# Mutating a nanobody against a DUF6848 domain-containing protein

Our target was a DUF6848 domain-containing protein from Desulfovibrionaceae.

Target sequence: MADDTPTKATEYVELKHEFFDRFKDADVTFKFHFKRPSTPQVARVQKSVLKNAGQAFRNLIMETVKPEDKDALKTALDEYSGLASTFGGALMASCGFGDLGN

Starting nanobody, numbered sequentially along the chain: QVQLQESGGGLVQPGGSLRLSCAASGSIFGIFAMGWYRQDPGKGRELVALINSLGYTDYAGSVKGRFTISRDNAKNTVYLEMSSLKPEDTAVYYCNALVLLRDLSVRHFWGQGTQVTVSS

A model of the two together, with the target as the first chain:
């Protein structure tokens, strides 16, 4: 079989987060689609976490989110700033990020 | 989940030196930053020094030029070399790490603290 090439990689992947908002007394669910961060984007996060980790993750996810999701993500982050580390952490895990000694 | 093991505190005279160590272990996928905060009695914790996975550093202004943070990748450990110590450096020093856990959550972890006392 001449077709041993890996199947086409998904340009965007869906990340989902669910939690209970005690102030609304309701479950909330967020789904957004992100592309793989580039090497410079990963490095910028690693440098920026020293000054402001939340902003570093926010910048990463706003730069990698599917354009159709961007306004919804911005609105969600204005209400729930913790989503930045939730989605940002998951993206960093996808990029070979490891322990300090690795 | 994650343990931060600190060592190296103690009593030293003004102008002296100490070296603090902090080793991280546990359910770690990655570490974004590690370093030290310090706390005087009755006050909040203040930043001393942080280092990230690429070796970039951040220092409090009061310790620049006197303290150096570094890492030993083979031991998964960070060090704080403290020189030209002053009585105002007396505090409990706490190791802190911002960790990506294997369950993909991002959390801060703290060590138990080590006392540094600078006195005649």
């Amino acid at each position: 079989m001449a077709d041993d090439t890996p199947t086409k990689a998904t340009e965007y992947v869906e990340l989902k987060h669910e939690f209970f908002d005690r102030f609304k007394d309701a479950d909330v669910t967020f789904k957004f689609h992100f592309k793989r961060p580039s090497t410079p984007q990963v490095a910028r996060v690693q440098k920026s976490v020293l000054k402001n980790a939340g902003q570093a993750f926010r910048n990463l996810i706003m730069e990698t989110v599917k354009p159709e999701d961007k306004d919804a993500l911005k609105t969600a982050l204005d209400e729930y700033s913790g989503l930045a580390s939730t989605f940002g952490g998951a993206l960093m895990a996808s990029c070979g990020f490891g322990d300090l000694g690795n | 989940q994650v343990q931060l093991q600190e060592s190296g505190g103690g009593l030293v005279q003004p102008g002296g030196s100490l070296r603090l160590s902090c080793a991280a272990s546990g359910s770690i996928f990655g570490i974004f930053a590690m370093g030290w905060y310090r706390q005087d009695p009755g006050k909040g914790r203040e930043l001393v020094a942080l280092i990230n996975s690429l070796g970039y550093t951040d220092y409090a202004g009061s310790v620049k030029g006197r303290f150096t943070i570094s890492r030993d990748n083979a031991k998964n450990t960070v060090y704080l070399e403290m020189s030209s110590l002053k009585p105002e450096d007396t505090a409990v020093y706490y190791c802190n790490a911002l960790v990506l856990l294997r369950d993909l959550s991002v959390r801060h972890f703290w060590g138990q603290g080590t006392q540094v006392t600078v006195s005649s």

Every structure and outcome you'll meet here was computed, and none was checked by experiment.

## Trial 1: Valine 106 to tyrosine

After we changed the binder's valine 106 to tyrosine, predicted affinity fell, so the starting design remained our incumbent, the best so far. Val106, in the CDR3 loop, had rested against the target's Phe57 and Ser85. The mutant could not be placed reliably, but a plausible reading is that a long phenolic ring was too much for a spot that suited compact valine.

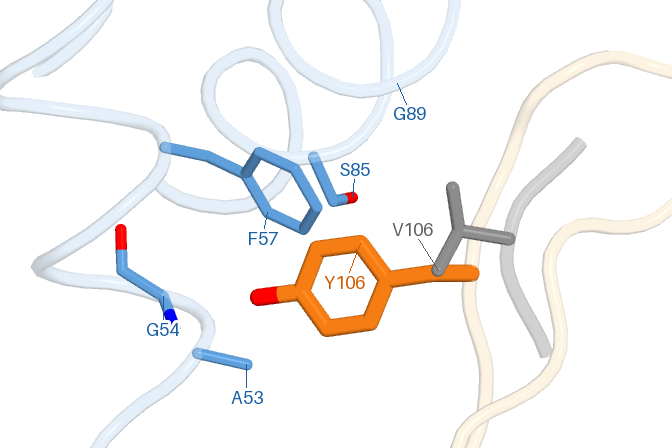
Valine 106 to tyrosine near the target's Phe57 and Ser85, with the old side chain gray, the new one orange and target residues blue. Dashes in these pictures mark polar contacts in a single prediction; only those that persist from model to model count as bonds in the text.

## Trial 2: Leucine 98 to serine

The prediction put leucine 98 to serine below the incumbent. This CDR3 leucine had only grazed the target's Ala53, and the serine version's pose was uncertain. So faint a contact hardly explained the loss; perhaps leucine helped support the loop itself.

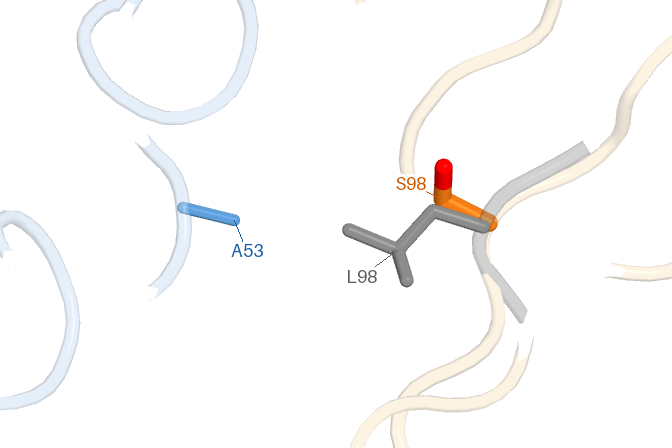
Leucine 98 to serine, laid onto the earlier pose, near the target's Ala53.

## Trial 3: Leucine 100 to tryptophan

For modelled engagement of the target, leucine 100 to tryptophan was a loss. The binder's Leu100, also in CDR3, had lain against the target's Gly89, Ala93 and Phe97. No dependable pose emerged with tryptophan. Glycine and alanine let a neighbor come close to a helix, and I suspect the broad indole ring could not settle there as leucine had.

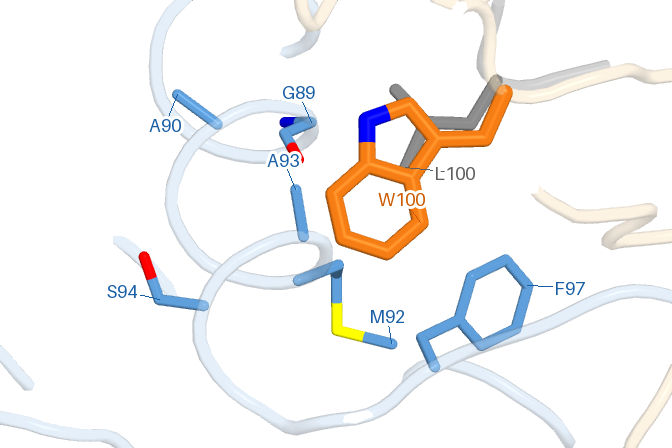
Leucine 100 to tryptophan, laid onto the earlier pose, near the target's Gly89, Ala93 and Phe97.

## Trial 4: Phenylalanine 32 to glutamine

My read on the prediction for phenylalanine 32 to glutamine was a probable loss in affinity. Look at what surrounded this CDR1 ring: the target's Val49, Phe57, Met92 and Phe97, all hydrophobic. The mutant's placement was doubtful, but a polar amide would presumably have found little there to repay it for leaving water.

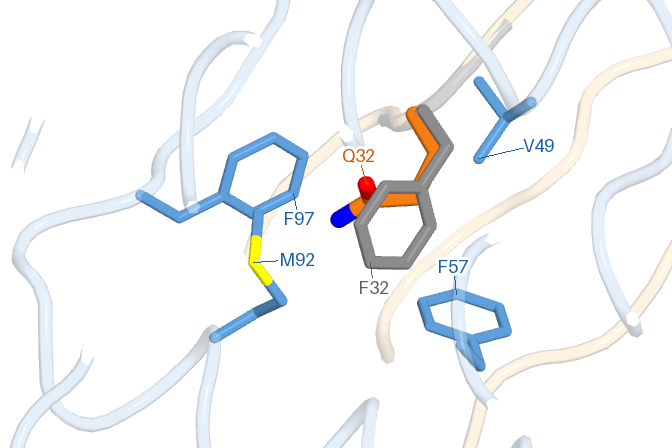
Phenylalanine 32 to glutamine, laid onto the earlier pose, among the target's Val49, Phe57, Met92 and Phe97.

## Trial 5: Methionine 34 to tryptophan

Once methionine 34 had become tryptophan, expected affinity was lower. Met34, in CDR1, had no consistent contact with the target, and the mutant gave no trustworthy pose, so contacts offered no explanation. This position usually points into a nanobody's core, where extra bulk might have disturbed the loop.

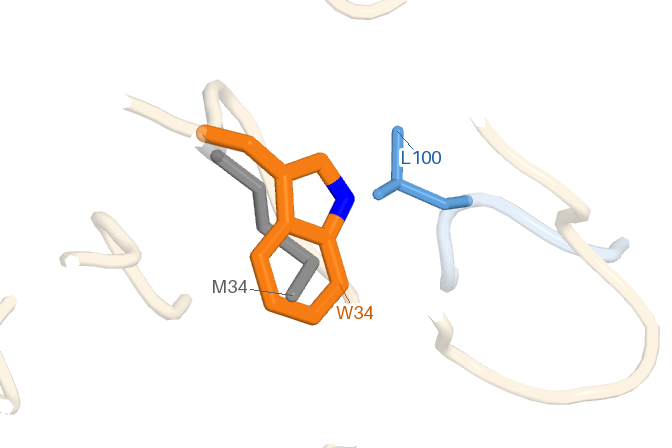
Methionine 34 to tryptophan, laid onto the earlier pose, with the target's own Leu100.

## Trial 6: Phenylalanine 32 to leucine

Predicted affinity dropped after phenylalanine 32 to leucine. This mutation kept a hydrophobic side chain facing the target's Val49, Phe57, Met92 and Phe97, yet the pose became unreliable. Taken with glutamine, that suggested the patch needed the size or flat aromatic face of phenylalanine as well as its greasiness.

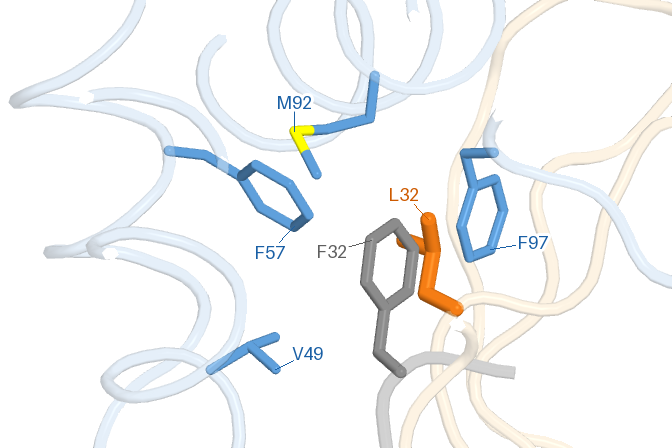
Phenylalanine 32 to leucine among the target's Val49, Phe57, Met92 and Phe97.

## Trial 7: Glycine 30 to aspartate

Glycine 30 to aspartate ranked beneath the incumbent in predicted binding. This CDR1 glycine had skimmed the target's loop at Phe97, Gly98 and Asp99; with aspartate, the complex was poorly defined. The new carboxylate may have been repelled by Asp99, or the binder's loop may have needed glycine's backbone freedom.

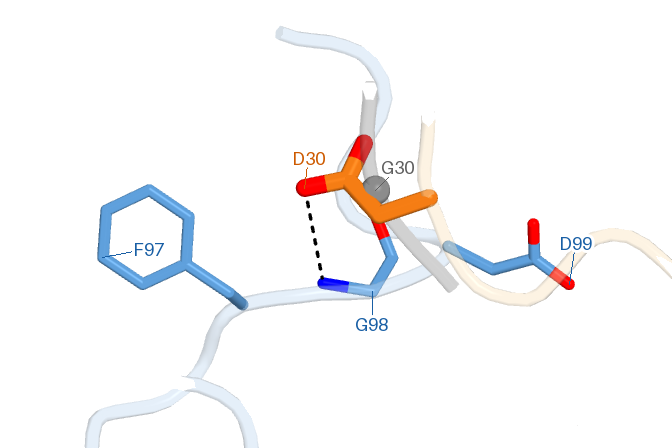
Glycine 30 to aspartate beside the target's Phe97, Gly98 and Asp99.

## Trial 8: Phenylalanine 32 to glutamate

The computed outcome of phenylalanine 32 to glutamate was weaker engagement of the target. Again the ring that had met the target's Val49, Phe57, Met92 and Phe97 was gone, and the binder's position was unclear. Burying a charge without a partner is costly, which likely compounded the loss of aromatic packing.

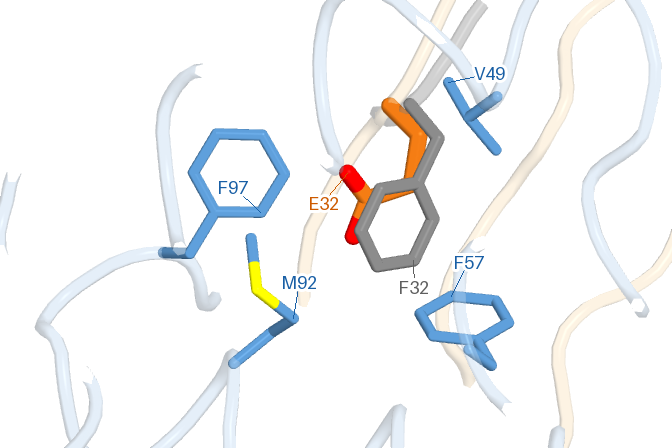
Phenylalanine 32 to glutamate among the target's Val49, Phe57, Met92 and Phe97.

## Trial 9: Alanine 33 to serine

I read the prediction for alanine 33 to serine as a probable gain in affinity, and this mutant became the incumbent. In CDR1, Ala33 had brushed the target's Val49 and Leu50, whereas Ser33 brushed only Leu50. No new hydrogen bond to the target appeared, so the contacts left the gain unexplained. The small hydroxyl might have steadied the binder locally.

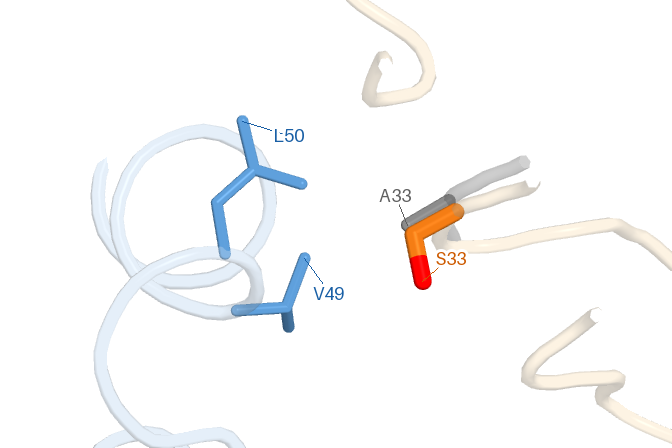
Alanine 33 to serine near the target's Val49 and Leu50.

## Trial 10: Phenylalanine 32 to asparagine

With phenylalanine 32 changed to asparagine in the new incumbent, expected affinity was far lower. Phe32 had still been nestled among the target's Val49, Phe57, Met92 and Phe97, while the mutant had no convincing pose. Being both short and polar, asparagine probably offered neither the reach nor the nonpolar surface this patch needed.

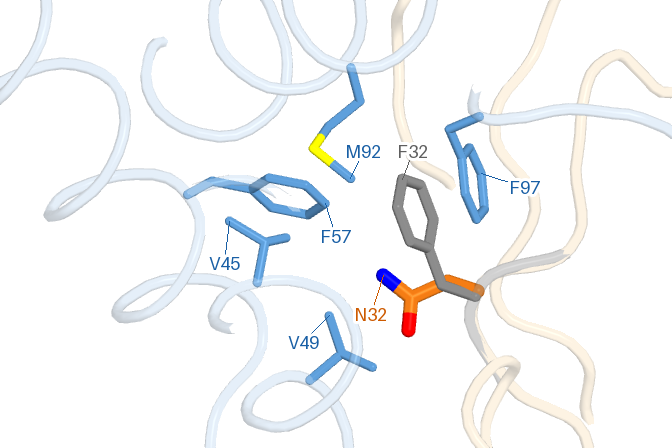
Phenylalanine 32 to asparagine, laid onto the earlier pose, among the target's Val49, Phe57, Met92 and Phe97.

## Trial 11: Leucine 98 to threonine

Modelled affinity was reduced after leucine 98 to threonine. In this incumbent, Leu98 lay just within reach of the target's Val49 and Ala53, and threonine left the docking uncertain. As with serine, a smaller, more polar side chain may have failed to fill the space that leucine occupied.

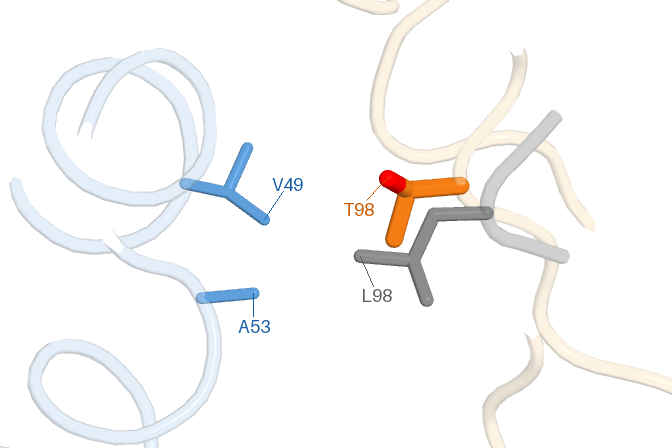
Leucine 98 to threonine near the target's Val49 and Ala53.

## Trial 12: Leucine 100 to arginine

The calculation placed leucine 100 to arginine far below the incumbent. The binder's leucine had covered the target's Gly89, Ala93 and Phe97, none of which offers a countercharge, and the arginine mutant could not be positioned with confidence. Remembering tryptophan, I inferred that this site preferred a side chain both nonpolar and moderate in size.

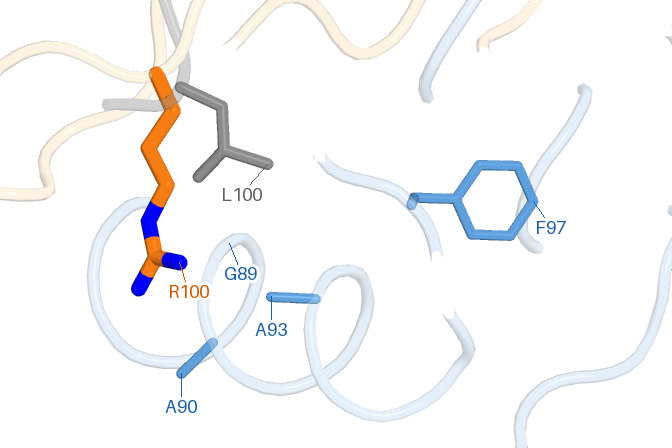
Leucine 100 to arginine near the target's Gly89, Ala93 and Phe97.

## Trial 13: Leucine 98 to phenylalanine

For predicted engagement of the target, leucine 98 to phenylalanine was a large loss. Leucine's marginal contacts with the target's Val49 and Ala53 gave way to an unresolved pose. Smaller polar residues and now a larger hydrophobic one had all fared worse, so leucine's particular shape seemed to matter, possibly by supporting CDR3.

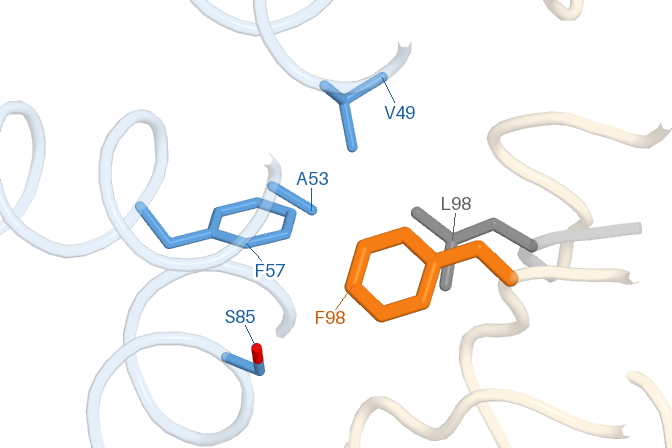
Leucine 98 to phenylalanine near the target's Val49, Ala53, Phe57 and Ser85.

## Trial 14: Asparagine 52 to serine

My read on asparagine 52 to serine was a likely gain in predicted affinity, and it joined Ser33 in the incumbent. Asn52, in CDR2, had hydrogen-bonded to the backbone of the target's Gln46 and leaned on its Leu50. Ser52 kept that Leu50 contact, and both hydrogen-bonded to Gln46 and packed against it.

Now notice the neighbors. The backbones of the binder's Ser53 and Leu54 gained hydrogen bonds to Gln46, and its Tyr56 came to rest on the same residue. The shorter side chain apparently let CDR2 close around that glutamine.

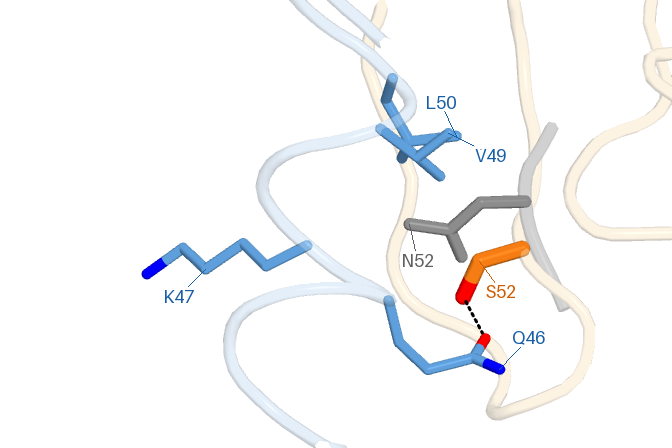
Asparagine 52 to serine beside the target's Gln46, Lys47, Val49 and Leu50.

## Trial 15: Histidine 108 to tyrosine

Once histidine 108 had become tyrosine, expected affinity was higher, and we carried this mutation forward too. His108, in CDR3, had made no lasting contact with the target, while Tyr108 just reached its Val49 and Ala53. The larger ring may have sheltered that nonpolar edge, although such light contacts were only a partial explanation.

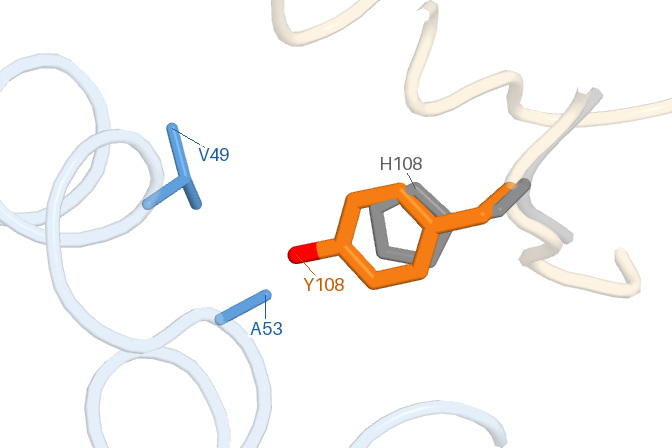
Histidine 108 to tyrosine near the target's Val49 and Ala53.

## Trial 16: Serine 52 to glycine

Predicted affinity declined after serine 52 to glycine, so serine stayed. Ser52 had hydrogen-bonded to and pressed against the target's Gln46; glycine merely grazed its Leu50. The backbone bonds from the binder's Ser53 and Leu54 to Gln46 also vanished, as did Tyr56's packing on it.

The binder's Leu54 and Leu100 picked up contacts with the target's Ala43 and Ala93, respectively, but evidently these did not compensate. Smallness alone seemed insufficient: serine was probably short enough to let the loop approach while still supplying a hydroxyl to hold it.

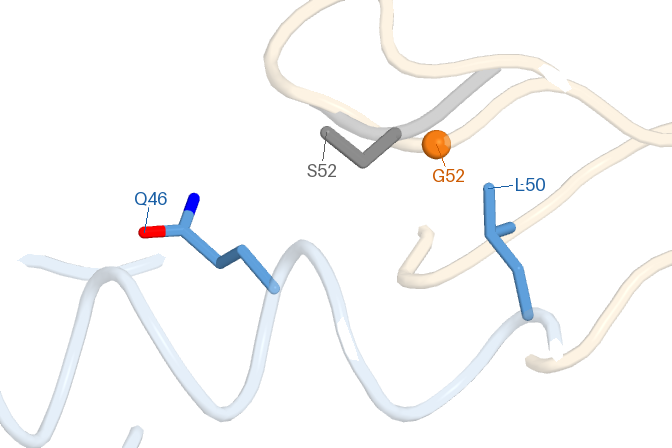
Serine 52 to glycine beside the target's Gln46 and Leu50.

## Trial 17: Aspartate 58 to glutamate

The prediction placed aspartate 58 to glutamate about level with the incumbent, and we kept aspartate. Asp58, in CDR2, had formed a salt bridge with the target's Lys51 and packed against both it and the target's Leu50. Glutamate retained the bridge and the Leu50 contact, losing only the packing on Lys51. Lysine's flexibility presumably accommodated either length of acid.

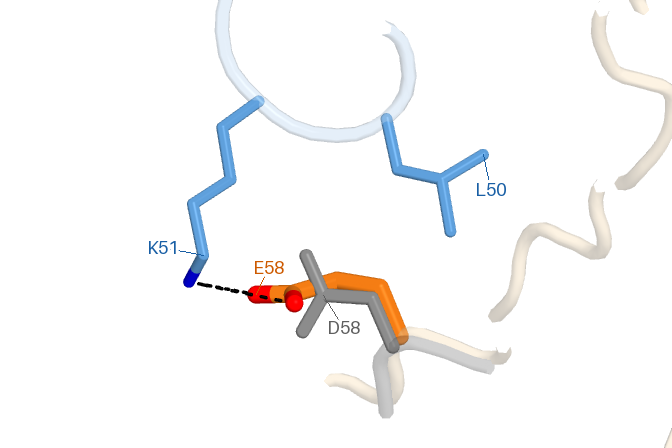
Aspartate 58 to glutamate beside the target's Leu50 and Lys51.

## The final design

The best design combined alanine 33 to serine, asparagine 52 to serine and histidine 108 to tyrosine. Its predicted binding was far better than the starting nanobody's, and its interface was modelled with confidence.

Final sequence: QVQLQESGGGLVQPGGSLRLSCAASGSIFGIFSMGWYRQDPGKGRELVALISSLGYTDYAGSVKGRFTISRDNAKNTVYLEMSSLKPEDTAVYYCNALVLLRDLSVRYFWGQGTQVTVSS

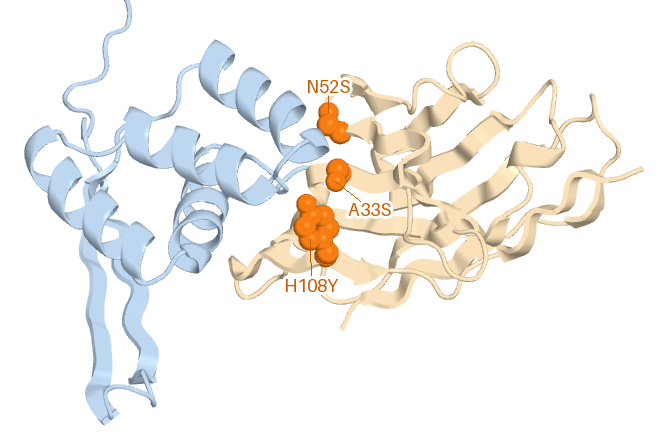
The final complex, with the target pale blue, the binder pale orange and the side chains that differ from the start as orange spheres.

## What this target wants

So what did the predictions favor? First, fitted hydrophobic side chains: Phe32 against the target's Phe57, Met92 and Phe97, Leu100 against its Gly89 and Phe97, and Val106 against its Phe57 and Ser85. The binder's Phe29, Leu50 and Tyr56 added packing, though they were never varied.

Second, they favored a small hydrogen-bonding residue, serine, at binder position 52, with the neighboring CDR2 backbone gripping the target's Gln46. An acid of either length served at position 58, opposite the target's Lys51. At the margins, Ser33 and Tyr108 were preferred, for less clear reasons.

What they disfavored was polarity, charge or a smaller aliphatic group at binder position 32, much bulkier or charged residues at 100, tyrosine at 106, and glycine at 52. They also favored leaving the binder's Gly30, Met34 and Leu98 alone: these had little or no contact with the target, yet every replacement tried lowered predicted affinity.